# Side-chain changes in an antibody Fv modelled against an archaeal ArsR family regulator

## The starting interface

The starting design was an antibody Fv directed at an ArsR family transcriptional regulator from a Candidatus Woesearchaeota archaeon. All structures and binding effects were computed from modelled interfaces, and none was measured.

Target sequence: MSKISEEKITKIKEEILSVLYEKSPKALFTKNIADLVIRDITFTQKLLLELEKKNLVSQVSKNSKGQDYLARKRWKLNPKVYSTYQKLV

Starting Fv: VH: EVQLVESGGGLVQPGGSLRLSCAASGFILIIYSIHWVRQAPGKGLEWVASIFPQTDDTYYADSVKGRFTISADTSKNTAYLQMNSLRAEDTAVYYCARDNLSPSGGDNVRLQYWGQGTLVTVSS VL: DIQMTQSPSSLSASVGDRVTITCRASQSIGNYLAWYQQKPGKAPKLLIYSASTLQSGVPSRFSGSRSGTDFTLTISSLQPEDFATYYCQQAYRGTFPYTFGQGTKVEIK

This is the structural model for those sequences.
Amino acid sequence: MSKISEEKITKIKEEILSVLYEKSPKALFTKNIADLVIRDITFTQKLLLELEKKNLVSQVSKNSKGQDYLARKRWKLNPKVYSTYQKLV
Amino acid sequence: EVQLVESGGGLVQPGGSLRLSCAASGFILIIYSIHWVRQAPGKGLEWVASIFPQTDDTYYADSVKGRFTISADTSKNTAYLQMNSLRAEDTAVYYCARDNLSPSGGDNVRLQYWGQGTLVTVSS
Amino acid sequence: DIQMTQSPSSLSASVGDRVTITCRASQSIGNYLAWYQQKPGKAPKLLIYSASTLQSGVPSRFSGSRSGTDFTLTISSLQPEDFATYYCQQAYRGTFPYTFGQGTKVEIK
């Protein structure tokens, strides 16, 4: 796999955040995010984990019955990030 | 284009107060961390304070703890440094700087973008 | 607190020289070290992060390396625009305070 520049990775991360804002309040599966940013699923999941470590996004780990949703991960913006986008975007 | 613009520096007497601003453009502040770094005339760089606006976590150098307060107004895309009880040794150019969205959390405090600096002079 | 001991404090060199600058951390910091260049009246410029990774847009004559707690910035062939002061900075896993070395001034011989 070819290396992607740090500047490109940053832009893709910002695009992921924008997509999550645009589709809120719906939490998106990793595959849906990957399709929207036109990247492979594995790479997209890596970036989402990095964004989670920076407190920008969260996994939705439970279904509507409160059970852990372990097979596929869904993602949303953290509330403060979402409200900031509302005021600035 | 990513820009950071500091303002609010000036001449102040010992014991006085100043509030520095760091206006961000070209990026949304909530996404990144903001750091204040100062440089006394003819001296090296000294980290002063950091804020992670996502969580409002703040950190300070021991030399400024209890006197300085870093904050961010994410709705105005601006960070601040409130400096109280100023001393002659606080005389410096104050820079604000932004980290990067790095591939790993271990290098998230590498400072790629810096403002031009604002001079604070503490003198009687 | 992690102390960064930078050496030398200054050096004189000619265009074309190979220049090395070192920083020693007082404890293990892994690869969490950055190098900055600063010219008079300007903000610092990031050169290298994660000890050895070149920042985008920085010339390839700059390189960084690590051996334990010893870190080295190398300029393979000094250019006129490289006369500046250089700082290392530790950023160990977000551990505060972040500390800078005291700087190395590279001057024209």

Heavy- and light-chain residues carry the prefixes H: and L:, and target residues carry none. Numbering runs sequentially along each chain. Each variant was built on, and compared with, the best design so far, called the reference.

The heavy chain supplied most of the starting interface. In CDR-H1, H:Ile28, H:Ile30 and H:Ile31 lay against the target's C-terminal helix, with H:Ile31 also reaching Leu17, while H:Tyr32 hydrogen-bonded to Glu14. CDR-H2 covered the loop residues Asn55 and Leu56, and its H:Asp56 formed a salt bridge with Lys80. CDR-H3 met Glu6, Thr10 and Lys13 on the N-terminal helix. Framework residues H:Thr74 and H:Asn77 touched Thr84 and Leu88, and L:Ser56 hydrogen-bonded to Glu7.

## Around Lys54 and the N-terminal helix

The predicted effect of H:p.Ser33Tyr/H:p.Phe52Tyr was stronger binding. Neither original residue had held a steady contact. H:Tyr52, in CDR-H2, rested against Lys54 and hydrogen-bonded to its backbone, whereas H:Tyr33, in CDR-H1, only grazed it. A tyrosine can lay its ring along a lysine's aliphatic stem and donate a bond through its hydroxyl, which may explain the gain, although the mutations were not tested separately. This variant became the reference.

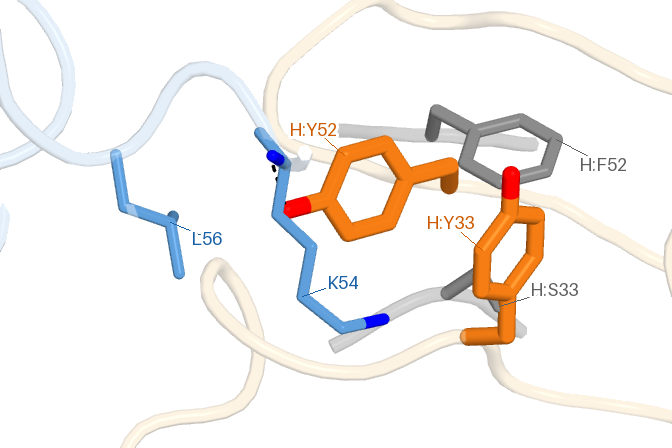
H:p.Phe52Tyr and H:p.Ser33Tyr near Lys54 and Leu56, with old side chains in gray, new ones in orange and target residues in blue. Only one of the repeated predictions is pictured each time, with dashes for its possible hydrogen bonds; only those that persist from model to model count as bonds in the text.

The Fv with H:p.Gln54Val/H:p.Asn100His/L:p.Gln55Tyr was a stronger predicted hit than the reference. H:Val54 kept the contact with Leu56, a suitably nonpolar partner, but gave up the glutamine's bonds to Asn55 and Lys80. H:His100 hydrogen-bonded to Glu6, where the asparagine had only brushed Lys54. L:Tyr55 lost the glutamine's bond to Glu7, while L:Tyr49 gained one to Glu6. Better engagement of Glu6 possibly outweighed the losses. All three mutations were carried forward.

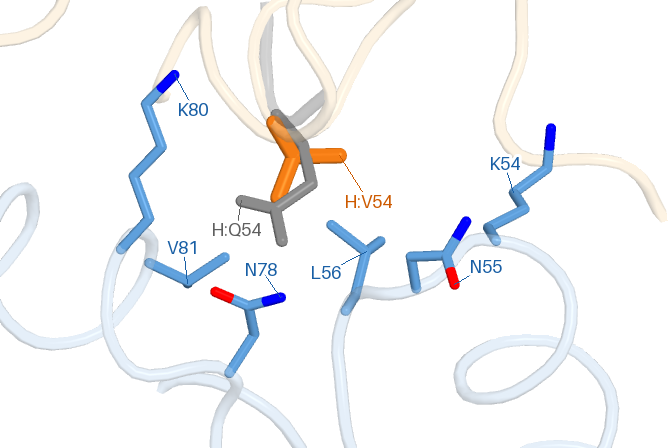
H:p.Gln54Val beside Asn55, Leu56, Lys80 and Val81.

As a result of H:p.Ile31Leu/H:p.Leu101Ala/H:p.Ser102Ile/H:p.Arg110Ala, predicted affinity was gained. In CDR-H3, H:Ala101 relinquished the leucine's packing on Lys13 and Lys54. H:Ile102 now nestled against Thr10 and Lys13, its backbone bond shifting from Lys13 to Thr10. H:Leu31 kept Leu17 but left Leu56, and H:Ala110 lost the salt bridge to Glu6. Nonpolar cover of the helix, which H:Tyr32 and H:His100 also joined, may have compensated. This variant became the reference.

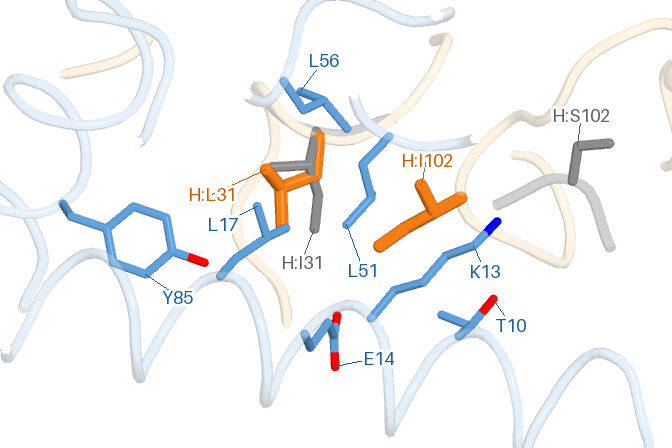
H:p.Ser102Ile and H:p.Ile31Leu near Thr10, Lys13 and Leu17, with the old binder overlaid on the new pose.

## CDR-H2 and its neighbouring loops

After H:p.Tyr52Phe/H:p.Ala101Gly, the Fv showed a large loss in predicted affinity. The phenylalanine still lay against Lys54 but had no hydroxyl to bond to its backbone. Position 101 hardly touched the target in either form. The missing bond was a plausible cause, though glycine could also have loosened CDR-H3. The reference was retained.

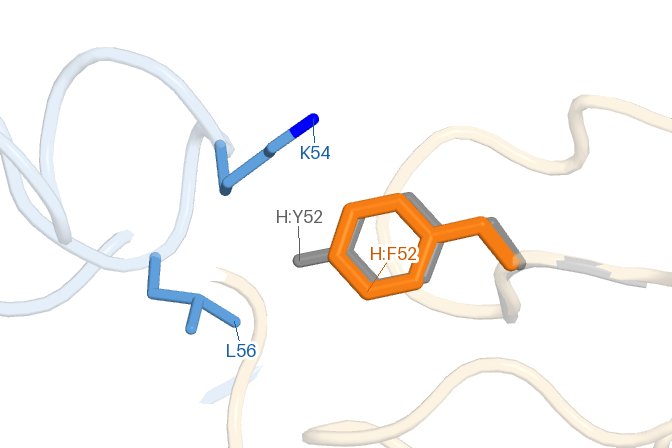
H:p.Tyr52Phe beside Lys54 and Leu56.

H:p.Ile30Val/H:p.Tyr52Ile/H:p.Asp107Pro was expected to weaken binding greatly. The complex could not be modelled with confidence, so the new contacts were unknown. In the reference, H:Ile30 fitted against Lys80, Val81 and Thr84, H:Tyr52 held Lys54, and H:Asp107 only skirted it. Shortening the isoleucine and removing the aromatic ring may have undermined both anchors, while proline may have reshaped CDR-H3.

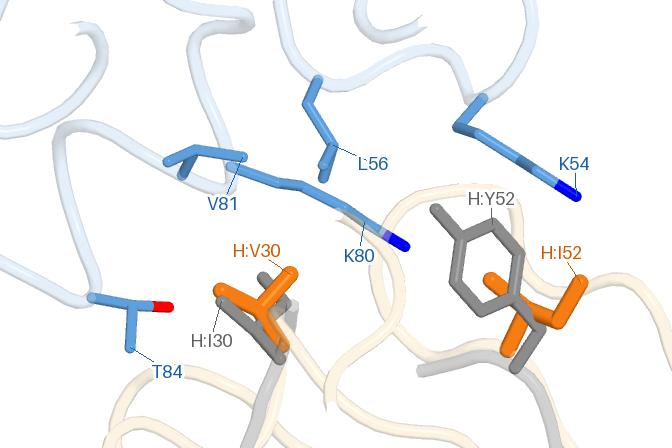
H:p.Ile30Val and H:p.Tyr52Ile with Lys54, Lys80, Val81 and Thr84.

With H:p.Ile30Gln/H:p.Val54Tyr/L:p.Tyr49Lys, binding was predicted to be far poorer. Again no reliable pose emerged. Glutamine put a polar amide where isoleucine had covered Val81, and tyrosine added bulk where valine had fitted against Asn55 and Leu56. Either might have disturbed the interface. The framework residue L:Tyr49 had made only a marginal contact with Glu6.

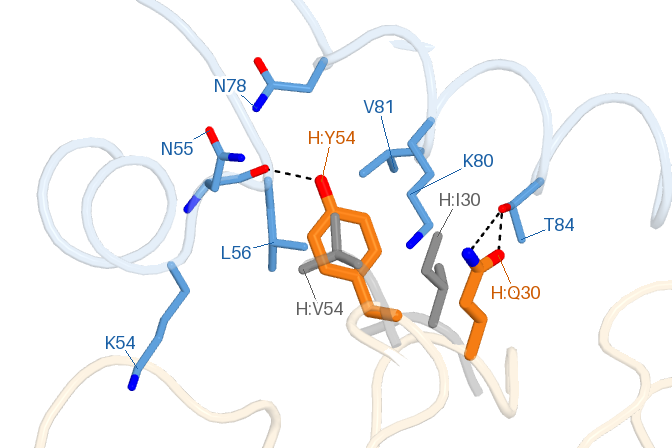
H:p.Val54Tyr and H:p.Ile30Gln with Asn55, Leu56, Lys80, Val81 and Thr84.

The predicted effect of H:p.Tyr52Phe/H:p.Pro103Val/L:p.Tyr55Asn was much weaker binding. The variant's placement on the target was uncertain. H:Tyr52 and H:Pro103 had both pressed against Lys54, whereas L:Tyr55 had scarcely reached Glu7. Removing the hydroxyl together with the proline's backbone restraint perhaps destabilised the grip on that lysine.

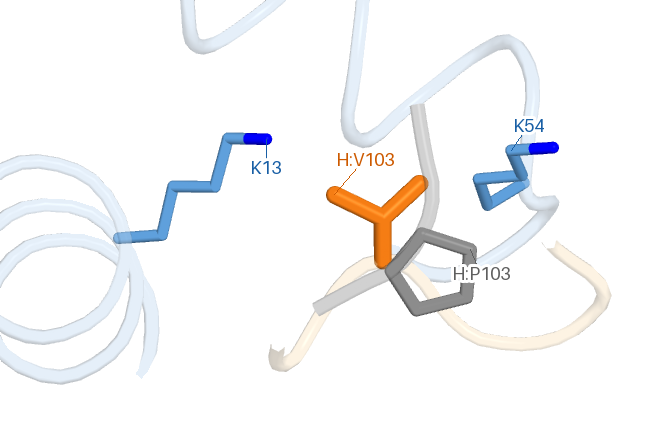
H:p.Pro103Val near Lys13 and Lys54.

The Fv with H:p.Tyr52Phe/H:p.Val54Pro/H:p.Gly105Ser was a far weaker predicted hit. H:Phe52 again packed on Lys54 without the hydrogen bond, H:Pro54 kept Leu56 but lost Asn55, and position 105 stayed peripheral. New contacts from H:Leu31 to Leu56 and from the H:Pro103 backbone to Lys13 apparently did not offset the thinner CDR-H2 interface.

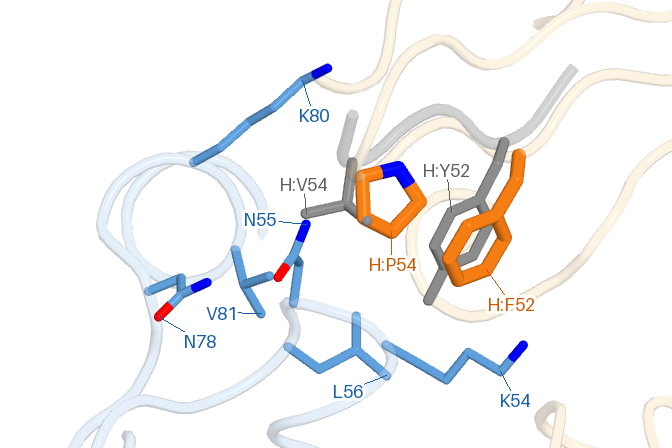
H:p.Val54Pro and H:p.Tyr52Phe along Lys54, Asn55 and Leu56.

As a result of H:p.Leu31Ile/H:p.Thr55Asn/H:p.Ile102Val, some predicted affinity was lost. H:Ile31 added Leu56 to its Leu17 contact, and H:Asn55 hydrogen-bonded to the target's Asn55, against which the threonine had packed. However, H:Val54 left that residue and the H:Asp56 salt bridge to Lys80 disappeared. The shorter H:Val102 still covered Thr10 and Lys13 but lacked the backbone bond. These losses may have outweighed the additions.

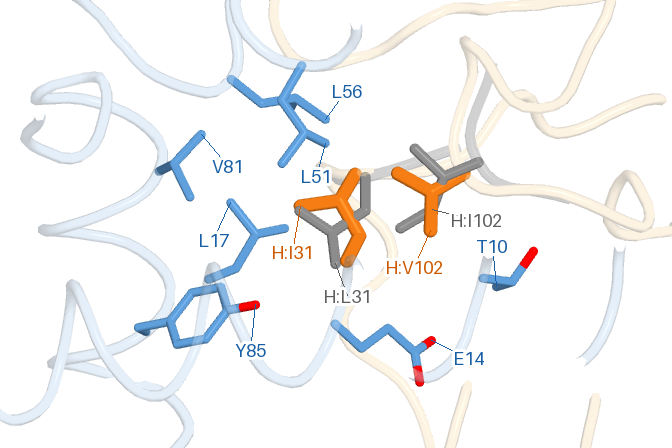
H:p.Ile102Val and H:p.Leu31Ile with Thr10, Leu17 and Leu56.

After H:p.Tyr52Arg/H:p.Pro103Val, computed affinity fell far below that of the reference. H:Arg52 preserved the bond to the Lys54 backbone and added one to Asn55, but no longer packed on the lysine. H:Val103 kept the proline's Lys54 contact, while H:Ile102 lost its bond to Thr10. A hydrogen bond from position 52 thus seemed insufficient, perhaps because the ring mattered too, or because arginine brought positive charge to a lysine-rich patch.

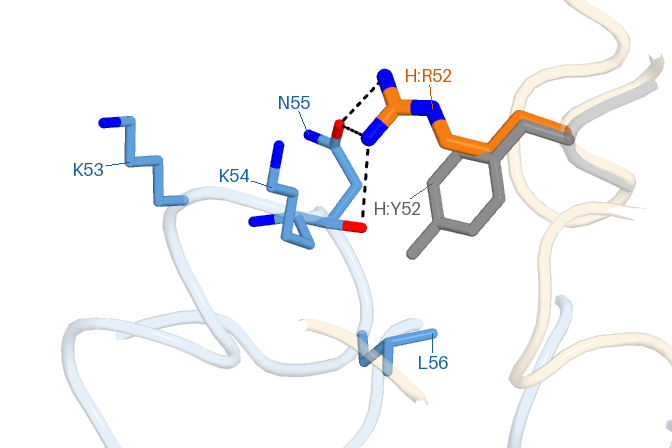
H:p.Tyr52Arg beside Lys53, Lys54 and Asn55.

The prediction was that H:p.Tyr52Phe/H:p.Val54Pro/H:p.Ala101Leu sharply weakened binding. This time H:Pro54 touched both Asn55 and Leu56 and made a backbone bond to Asn55, but H:Phe52 still lacked the bond to Lys54. H:Leu101 gained no real contact despite its size, and the packing of H:Tyr32 on Thr10 and H:His100 on Glu6 was lost. The recurring decline with phenylalanine pointed to the hydroxyl without isolating it.

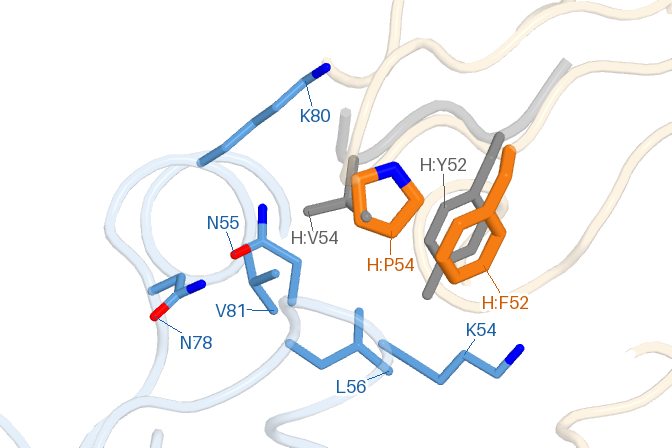
H:p.Val54Pro and H:p.Tyr52Phe with Lys54, Asn55, Leu56 and Lys80.

## The Lys80 and Glu50 flanks

With H:p.Pro53Glu/H:p.Asp56Gly/H:p.Gly105Pro, binding was predicted to be comparable. H:Gly56 lost the salt bridge to Lys80, but H:Glu53 formed its own while keeping the proline's backbone bond. H:Pro105 settled against Glu50 and Lys53, where glycine had made little contact, and H:Ser104 bonded to Lys13 and Glu50. Meanwhile H:Ile30 left Val81 and H:Thr74 lost its bond to Thr84. The gains and losses appeared to cancel, suggesting that Lys80 could accept an acidic partner from either position. The reference was retained.

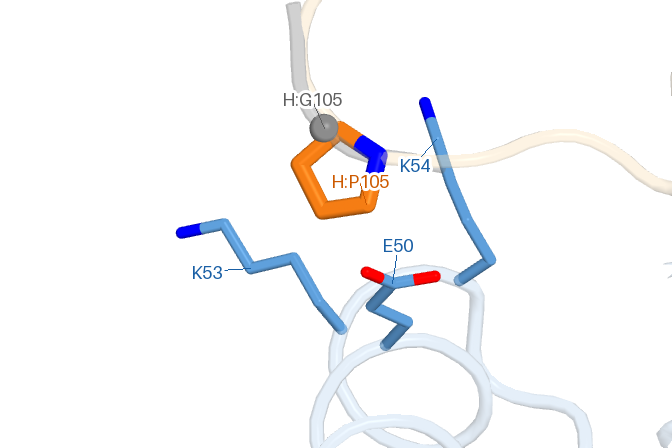
H:p.Gly105Pro beside Glu50, Lys53 and Lys54.

The computed effect of H:p.His100Asn/H:p.Ile102Ser/H:p.Ser104Trp/H:p.Gly105Trp was much weaker binding. H:Asn100 exchanged packing on Glu6 for a bond to Thr10, and H:Ser102 lost the isoleucine's hold on Thr10 and Lys13. The tryptophans at 104 and 105 reached Ile9 and Glu6, away from Glu50 and Lys53, near which the small residues had sat. Their bulk possibly displaced CDR-H3 just as its nonpolar contact at 102 was removed.

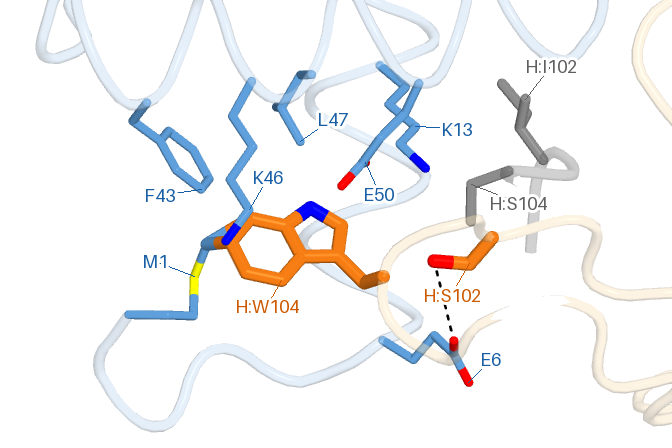
H:p.Ser104Trp and H:p.Ile102Ser near Glu6, Lys13 and Glu50, with the old binder overlaid on the new pose.

The Fv with H:p.Tyr33His/H:p.Pro53Arg was a much weaker predicted hit. H:His33 lost even the tyrosine's slight contact with Lys54. H:Arg53 placed a positive charge close to Lys80, in place of the proline's backbone bond, and nearby contacts with Leu56, Val81 and Thr84 were lost. Repulsion was a reasonable inference, since a variant with glutamate at this position had been tolerated.

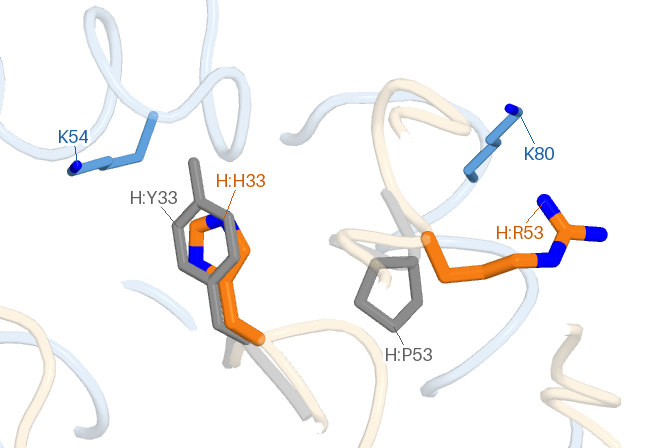
H:p.Pro53Arg and H:p.Tyr33His with Lys54 and Lys80.

As a result of H:p.Tyr52Thr/H:p.Pro103Lys/H:p.Ser104Leu/L:p.Tyr55Asp, much predicted affinity was lost. H:Thr52 had a hydroxyl but made no steady contact, presumably being too short to reach Lys54. H:Lys103 traded the proline's packing for glancing contacts with Lys13, Glu50 and Lys54, and H:Ile102 lost its bond to Thr10. H:Leu104 touched Glu50 as serine had, while L:Asp55 lost a faint contact with Glu7. Lys54 thus lost both of its close partners, a possible cause of the decline.

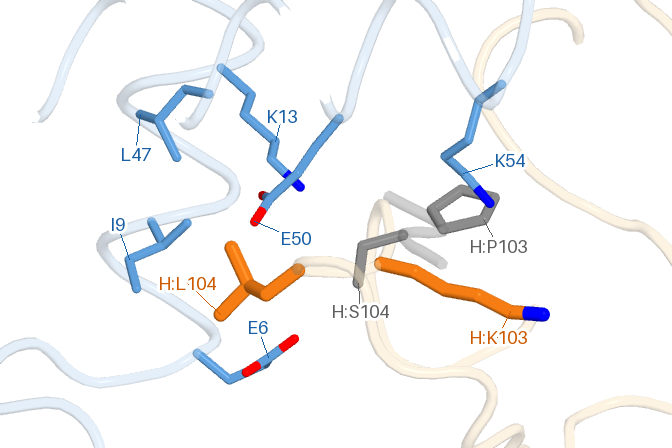
H:p.Pro103Lys and H:p.Ser104Leu among Lys13, Glu50 and Lys54.

## Around Leu56 and Leu17

After H:p.Val54Leu/H:p.Asp56Asn/H:p.Asp107Thr, the Fv showed a loss in predicted affinity. The longer H:Leu54 extended its packing beyond Asn55 and Leu56 to Lys80 and Val81. Neutral H:Asn56, however, abandoned Lys80, and H:Thr74 lost its bond to Thr84. Position 107 remained marginal. Extra nonpolar contact seemingly could not substitute for the salt bridge, which no other acid replaced here.

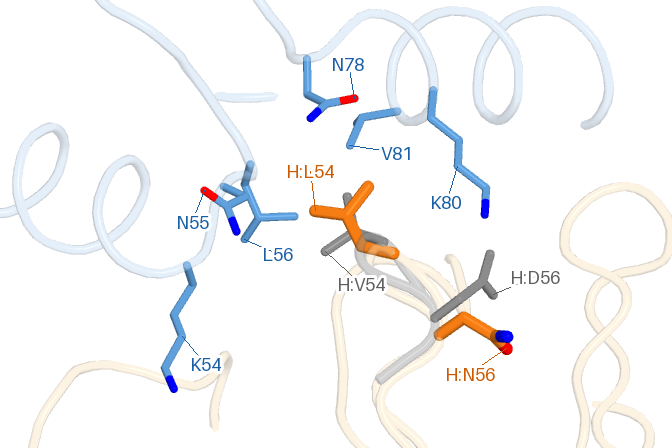
H:p.Val54Leu and H:p.Asp56Asn with Asn55, Leu56, Lys80 and Val81.

H:p.Leu31Ile/H:p.Ile102Leu was expected to leave binding about unchanged. H:Ile31 reached Leu56 and Val81 as well as Leu17, and H:Leu102 reproduced the isoleucine's packing on Thr10 and Lys13 and its backbone bond. Both sites appeared to accept either isomer, and the added contacts brought no evident benefit. The reference was retained.

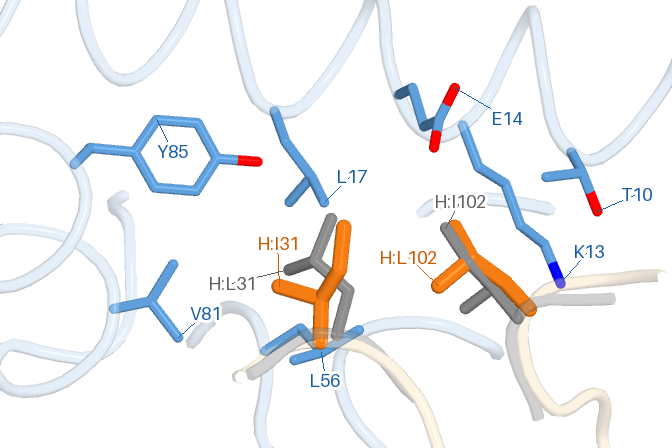
H:p.Ile102Leu and H:p.Leu31Ile with Thr10, Lys13, Leu17, Leu56 and Val81.

## The resulting interface

The best design combined the mutations of the first three variants: H:p.Ile31Leu/H:p.Ser33Tyr/H:p.Phe52Tyr/H:p.Gln54Val/H:p.Asn100His/H:p.Leu101Ala/H:p.Ser102Ile/H:p.Arg110Ala/L:p.Gln55Tyr. It was predicted to bind far better than the starting Fv, through a confidently modelled interface carried by the heavy chain.

Final Fv: VH: EVQLVESGGGLVQPGGSLRLSCAASGFILILYYIHWVRQAPGKGLEWVASIYPVTDDTYYADSVKGRFTISADTSKNTAYLQMNSLRAEDTAVYYCARDHAIPSGGDNVALQYWGQGTLVTVSS VL: DIQMTQSPSSLSASVGDRVTITCRASQSIGNYLAWYQQKPGKAPKLLIYSASTLYSGVPSRFSGSRSGTDFTLTISSLQPEDFATYYCQQAYRGTFPYTFGQGTKVEIK

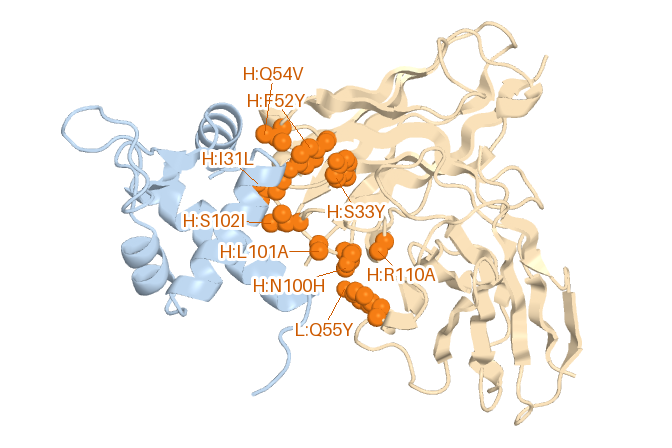
The whole final complex, with the target in pale blue, the Fv in pale orange and side chains differing from the start as orange spheres.

Although mutations were always made in combination, the predictions most consistently favored H:Tyr52, which offered Lys54 both a ring and a hydrogen bond. Every variant that replaced it fared far worse. They also favored an acid facing Lys80, from heavy-chain position 56 or possibly 53, and isoleucine or leucine at 31 against Leu17 and at 102 against Thr10 and Lys13. The preferred design kept H:Ile30 on the C-terminal helix, a compact H:Val54 on Asn55 and Leu56, H:Pro103 on Lys54 and H:His100 on Glu6. The contacts of H:Tyr32 with Glu14 and H:Ile28 with Tyr85 persisted, but those residues were never varied.

The predictions disfavored variants that brought positive charge near Lys54 or Lys80, left Lys80 without an acidic partner, shortened the side chain at 102, or put tryptophans at the CDR-H3 tip. Additional contacts generally did not improve predicted binding when they came at the expense of these central ones.